The target was the core-binding (CB) domain of the tyrosine recombinase XerA from Pyrococcus furiosus.

Target sequence: TLRSEVLEEFATYLELEGKSKNTIRMYTYFLSKFLEEGYSPTARDALRFLAKLRAKGYSIRSINLVVQALKAYFKFEG

Starting antibody Fv, numbered sequentially along each chain: VH: QVQLVQSGAEVKKPGASVKVSCKASGYNFTGDYIHWVRQAPGQGLEWMGRILFKKSFTKYAPRLQDRVTMTRDTSTSTVYMELSSLRSEDTAVYYCAREDFLKKLGMDVWGQGTTVTVSS VL: DVVMTQSPLSLPVTLGQPASISCKSSQSFLDSFFRGRLNWFQQRPGQSPRRLIYKVSNRASGVPDRFSGSGSGTDFTLKISRVEAEDVGVYYCMQSFVKPPTFGQGTRLEIK

Every structure and binding outcome here was predicted, and none was measured.

## Light-chain F34V and K99Y

The variant with light-chain F34V (CDR-L1) and K99Y (CDR-L3) was predicted to bind about as tightly as the start. Neither antibody could be placed reliably on the target, leaving no contacts to compare. The start remained the working design.

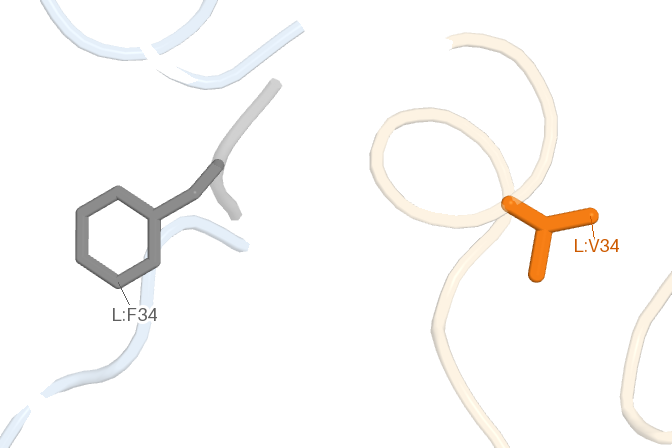
Light-chain F34V, with the old binder overlaid on the new pose and no target residue nearby; close-ups show old side chains gray, new ones orange and target residues blue. Each close-up shows one of several predicted models, with close polar atoms joined by dashes; the text goes by what most predictions agree on, which may be fewer bonds.

## Heavy-chain K54Y and L102M

The heavy-chain K54Y and L102M variant showed better predicted binding and became the working design. A credible pose emerged, with Y54 in CDR-H2 lying against target T12, E15 and L16 and hydrogen-bonding to E15. In CDR-H3, M102 met target Y13, L16 and E17. Both side chains plausibly suited this partly hydrophobic helix face.

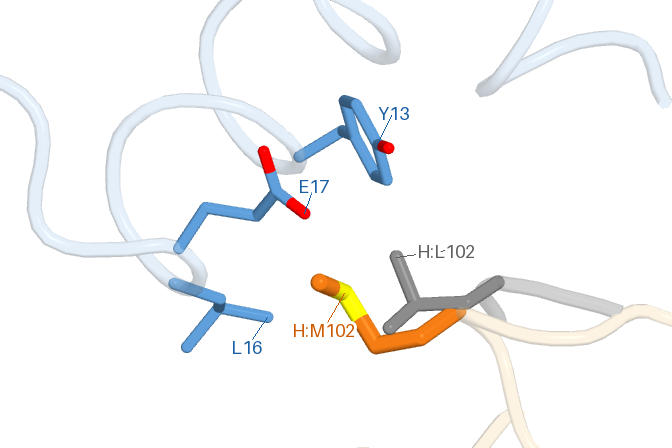
Heavy-chain L102M beside target Y13, L16 and E17.

## Heavy-chain G31A and light-chain F34N

Heavy-chain G31A (CDR-H1) and light-chain F34N tightened the modelled hold and were kept. The alanine grazed target L16, and heavy-chain Y33 gained packing against target E9. The light-chain phenylalanine had covered target P41, F74, E77 and G78, whereas asparagine retained only G78, so the contacts did not readily explain the gain.

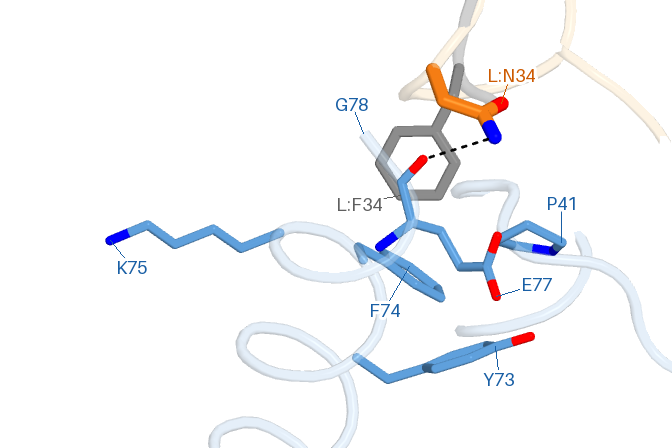
Light-chain F34N near target P41, F74, E77 and G78.

## Heavy-chain F101S and light-chain N34H

Heavy-chain F101S and light-chain N34H impaired predicted binding and were dropped. F101 in CDR-H3 had spanned target E9, T12, Y13, L16 and F76, while serine merely brushed L16. Losing that broad aromatic surface probably mattered, although the histidine also gave up target G78.

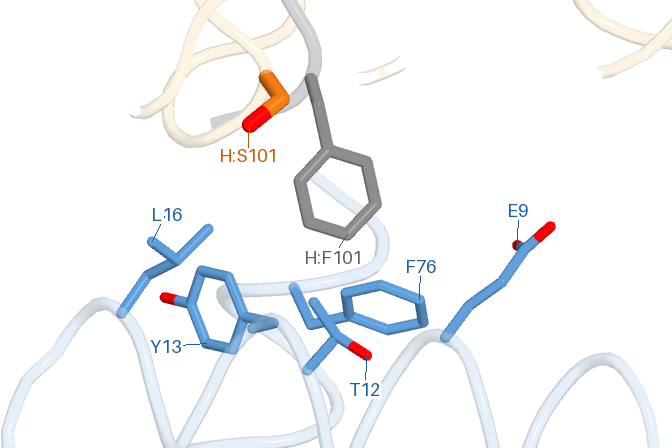
Heavy-chain F101S among target E9, T12, Y13, L16 and F76.

## Heavy-chain M102L with light-chain D31N and N34Q

With heavy-chain M102L and light-chain D31N and N34Q, the complex was predicted to be less tight, and the working design stood. Leucine kept target Y13 and L16 but lacked methionine's reach to E17. The glutamine added hydrogen bonds to target E77, yet light-chain F33 lost its packing against target T42 and A43.

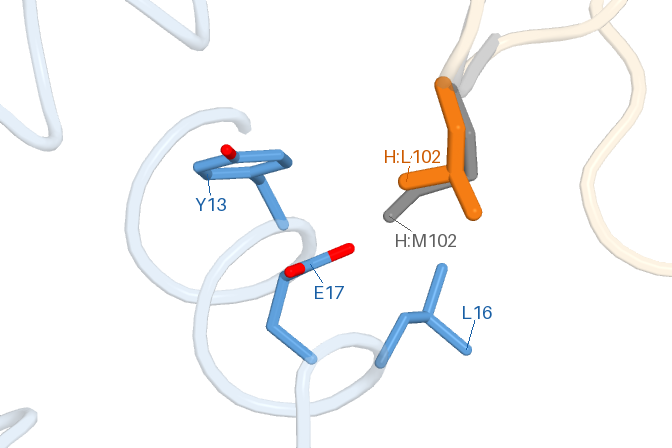
Heavy-chain M102L beside target Y13, L16 and E17.

## Heavy-chain F57I and light-chain D31Y

The heavy-chain F57I and light-chain D31Y variant showed better computed binding and was carried forward. Isoleucine in CDR-H2 still rested on target E8 and E9, and tyrosine, like aspartate, only skimmed target T42. The benefit may have been indirect, since heavy-chain L52 and K59 settled against target T12 and L2, respectively.

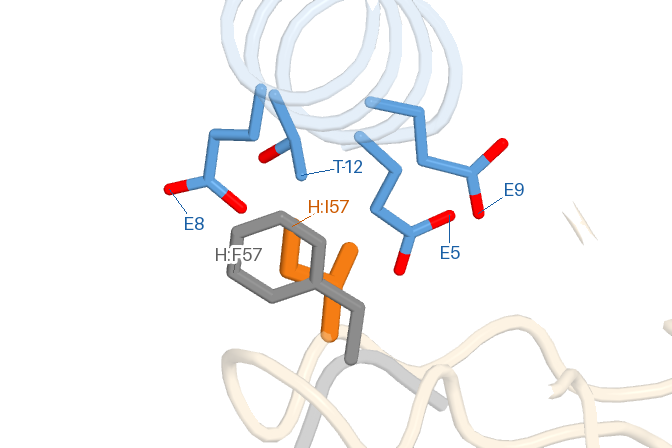
Heavy-chain F57I near target E5, E8, E9 and T12.

## Heavy-chain Y54R and light-chain N34M

Heavy-chain Y54R and light-chain N34M greatly loosened the predicted hold and were discarded. Arginine kept none of tyrosine's contacts with target T12, E15 and L16. The pose shifted, bringing the methionine to target L2 and breaking the bonds from heavy-chain Y33 and R50 to target E9.

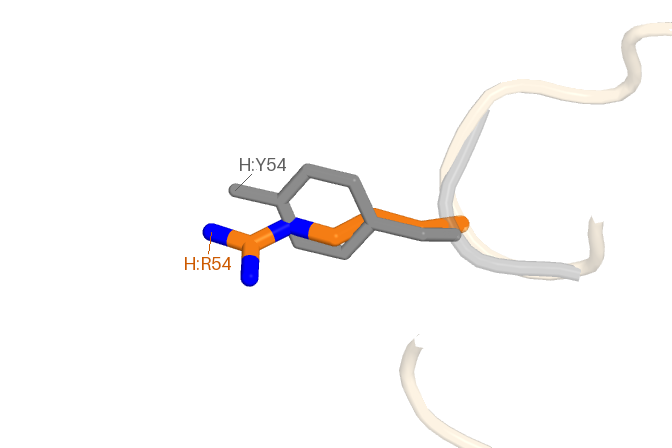
Heavy-chain Y54R, with the old binder overlaid on the new pose and no target residue nearby.

## Heavy-chain T58L and light-chain K99L

Heavy-chain T58L (CDR-H2) and light-chain K99L had essentially no net effect on predicted binding and were not kept. Heavy-chain position 58 grazed target E5 either way, and the lysine's faint contacts with target V6 and E9 vanished. Both positions appeared peripheral.

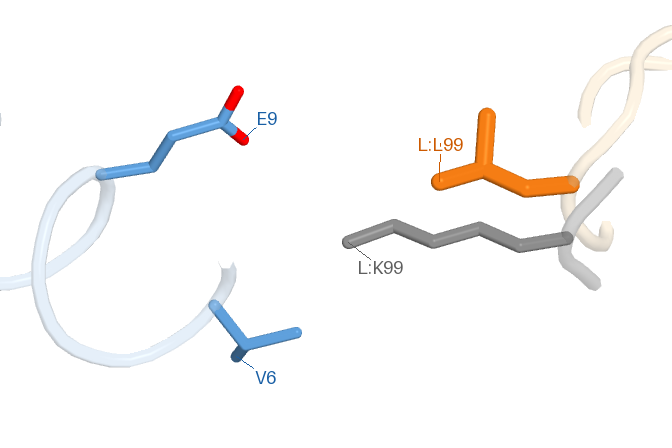
Light-chain K99L near target V6 and E9.

## Heavy-chain L52I and light-chain S32P

The variant with heavy-chain L52I and light-chain S32P was predicted to bind less tightly and was set aside. Isoleucine, which branches nearer the backbone, met target E9 instead of T12, and heavy-chain Y33 lost its grip on E9, perhaps through crowding. Proline traded serine's slight contact with target P41 and T42 for packing against A43.

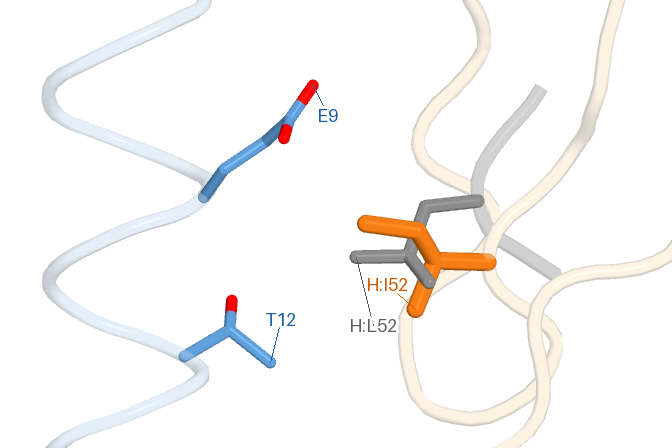
Heavy-chain L52I beside target E9 and T12.

## Heavy-chain Y33N and light-chain S32D

The heavy-chain Y33N and light-chain S32D variant showed poorer modelled binding and was dropped. The CDR-H1 tyrosine had both leaned on and hydrogen-bonded to target E9, which asparagine was probably too short to reach. A new hydrogen bond from the aspartate to the backbone of target A43 apparently could not compensate.

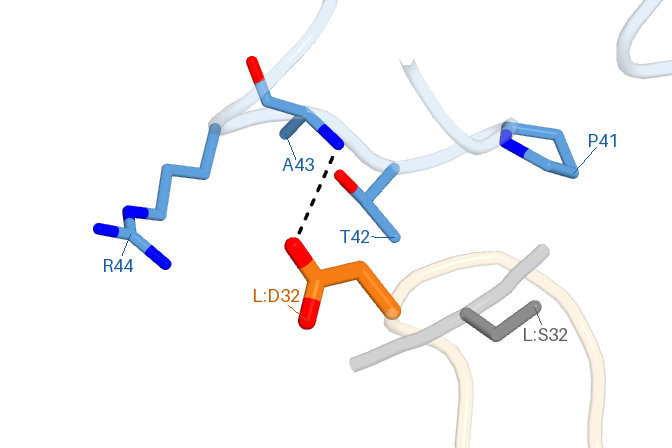
Light-chain S32D beside target P41, T42, A43 and R44.

## Heavy-chain K104R with light-chain G36N and P101D

Heavy-chain K104R (CDR-H3) with light-chain G36N (CDR-L1) and P101D (CDR-L3) tightened the predicted hold, and all joined the working design. Like lysine, arginine lay against target F76 and hydrogen-bonded to its backbone. Neither light-chain site made steady contact before or after. However, light-chain S32 and R37 gained hydrogen bonds to the target backbone at P41 and G78, respectively, suggesting a better-seated CDR-L1.

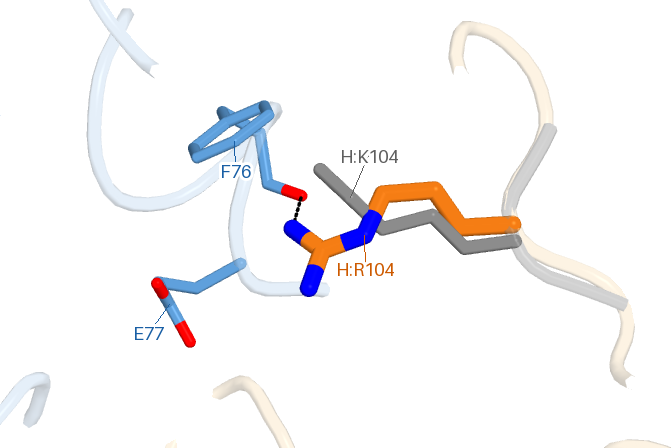
Heavy-chain K104R beside target F76 and E77.

## Heavy-chain F53P with light-chain N34Q and R37K

Heavy-chain F53P with light-chain N34Q and R37K severely impaired computed binding, and none was kept. The arginine had hydrogen-bonded to the backbone of target E77 and G78, whereas lysine, lacking its forked tip, only brushed E77. The glutamine bonded to E77, but light-chain S32 and F33 lost their hydrogen bonds to target P41. Heavy-chain position 53 made no steady contact either way, though proline may have strained CDR-H2.

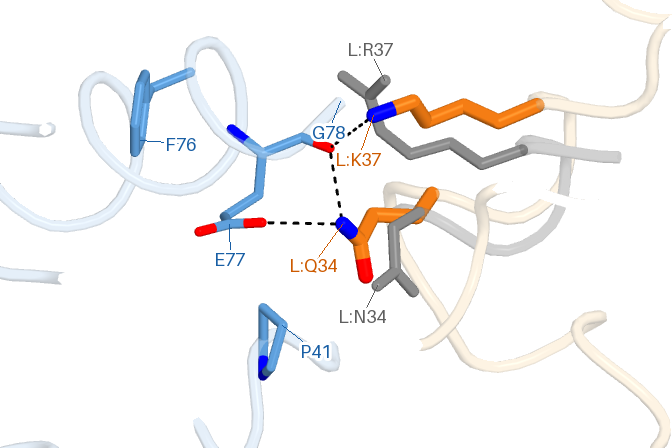
Light-chain N34Q and R37K near target P41, F76, E77 and G78.

## Heavy-chain R50H and light-chain F33E

With heavy-chain R50H and light-chain F33E, the modelled complex was less tight, so the working design stayed. Histidine gave up the CDR-H2 arginine's salt bridge to target E9. Glutamate lost phenylalanine's packing against target P41, T42 and F74 and its backbone hydrogen bond to P41. A charge probably suited that largely nonpolar patch poorly.

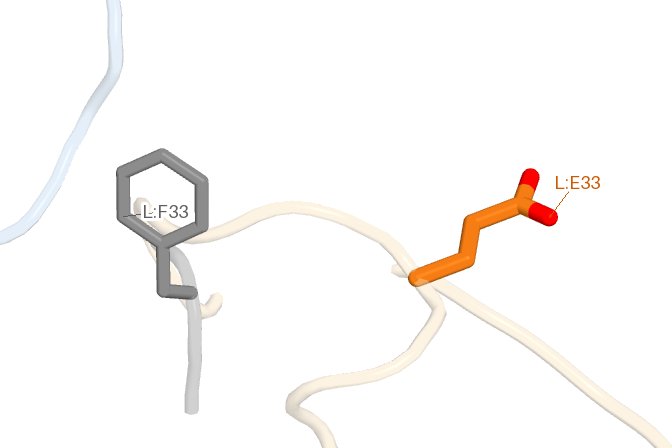
Light-chain F33E, with the old binder overlaid on the new pose and no target residue nearby.

## Heavy-chain R104G and light-chain S32T

The heavy-chain R104G and light-chain S32T variant showed far poorer predicted binding and was discarded. Glycine had no side chain to hold target F76, and threonine did not reproduce serine's hydrogen bond to target P41. Light-chain R37 also lost its bond to target G78, hinting that these contacts supported one another.

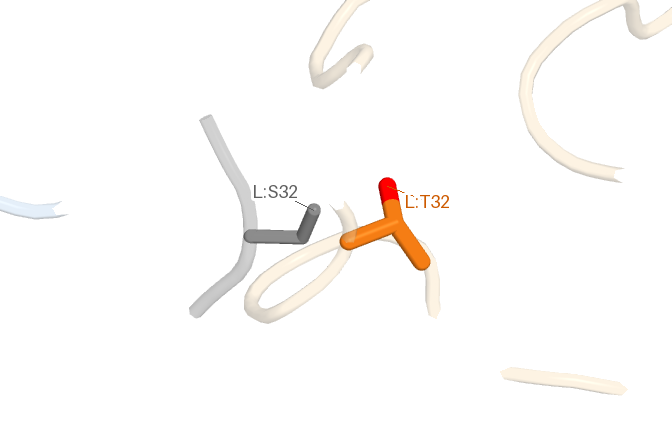
Light-chain S32T, with the old binder overlaid on the new pose and no target residue nearby.

## Light-chain F33V and R37T

Light-chain F33V and R37T loosened the computed hold and were dropped. Both shorter side chains seemed to lack reach, as valine lost target P41, T42 and F74, and threonine lost the backbone of target E77 and G78. A new salt bridge from light-chain R35 to target E77 was apparently not enough.

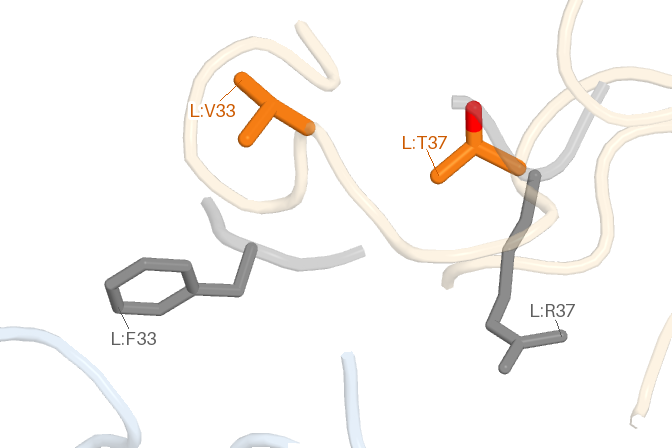
Light-chain F33V and R37T, with the old binder overlaid on the new pose and no target residue nearby.

## Heavy-chain Y54H and light-chain S32F

Heavy-chain Y54H and light-chain S32F sharply impaired predicted binding and were set aside. Histidine's smaller ring only grazed target T12, losing tyrosine's contact with L16 and hydrogen bond to E15. Phenylalanine lacked the serine hydroxyl that had bonded to target P41, and light-chain F33 lost its backbone bond there too.

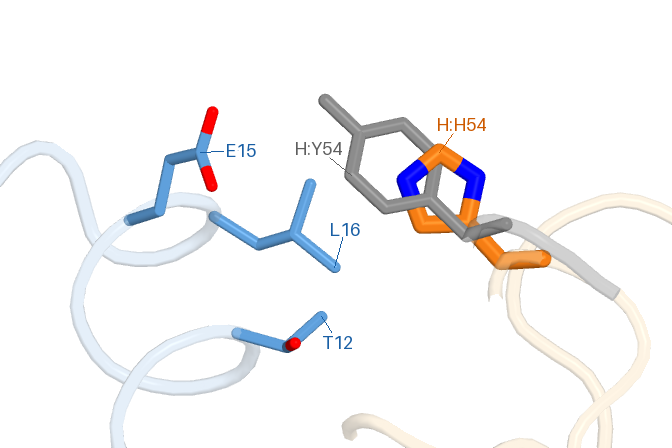
Heavy-chain Y54H beside target T12, E15 and L16.

## Heavy-chain T30I with light-chain S32P and D101H

The variant with heavy-chain T30I (CDR-H1) and light-chain S32P and D101H was predicted to bind less tightly and was not kept. The pose shifted, serine's hydrogen bond to target P41 gave way to one between proline's backbone and target S40, and heavy-chain Y33 and I57 stopped packing against target E9. The other edited sites made no steady contact before or after.

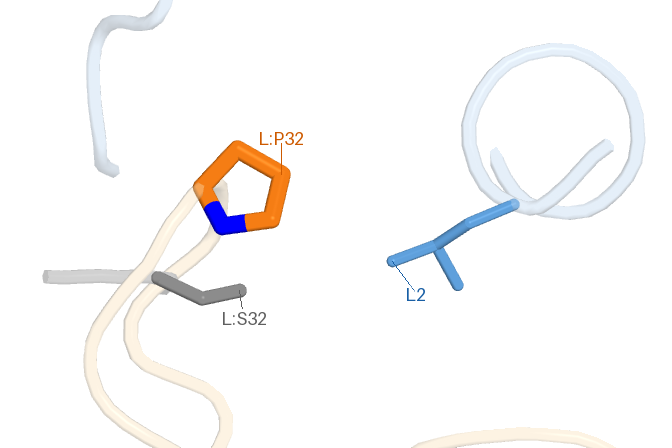
Light-chain S32P near target L2, with the old binder overlaid on the new pose.

## The final design

The best design carried heavy-chain G31A, K54Y, F57I, L102M and K104R with light-chain D31Y, F34N, G36N and P101D. Its predicted binding was far better than the start's, and its interface was modelled with moderate confidence.

Final sequence: VH: QVQLVQSGAEVKKPGASVKVSCKASGYNFTADYIHWVRQAPGQGLEWMGRILFYKSITKYAPRLQDRVTMTRDTSTSTVYMELSSLRSEDTAVYYCAREDFMKRLGMDVWGQGTTVTVSS VL: DVVMTQSPLSLPVTLGQPASISCKSSQSFLYSFNRNRLNWFQQRPGQSPRRLIYKVSNRASGVPDRFSGSGSGTDFTLKISRVEAEDVGVYYCMQSFVKPDTFGQGTRLEIK

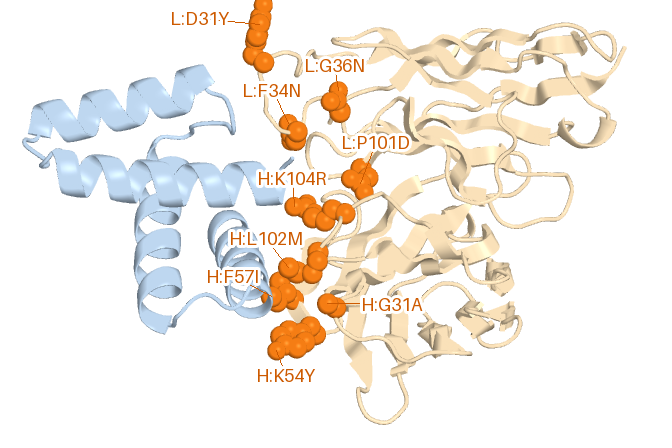
The final complex, with the target pale blue, the binder pale orange and side chains that differ from the start as orange spheres.

## What the target wanted

The predictions favored large aromatic or flexible hydrophobic side chains over target T12, Y13 and L16, supplied by heavy-chain Y54, F101 and M102 and flanked by L52 and I57. They paired the surrounding glutamates with positive charges and tyrosine hydroxyls: heavy-chain K59 with target E5, heavy-chain Y33 and R50 with target E9, and heavy-chain Y54 and K55 with target E15.

Elsewhere they favored hydrogen bonds to the target backbone. Long, basic heavy-chain R104 and light-chain R37 and K55 reached target F76 to G78. Small, polar light-chain S32 held target P41, while aromatic light-chain F33 covered target P41, T42 and F74.

Edits always came in groups, so individual roles remain inferences. Still, the predictions argued against shrinking or charging these aromatics, shortening the contacting arginines, or replacing light-chain S32, even with threonine.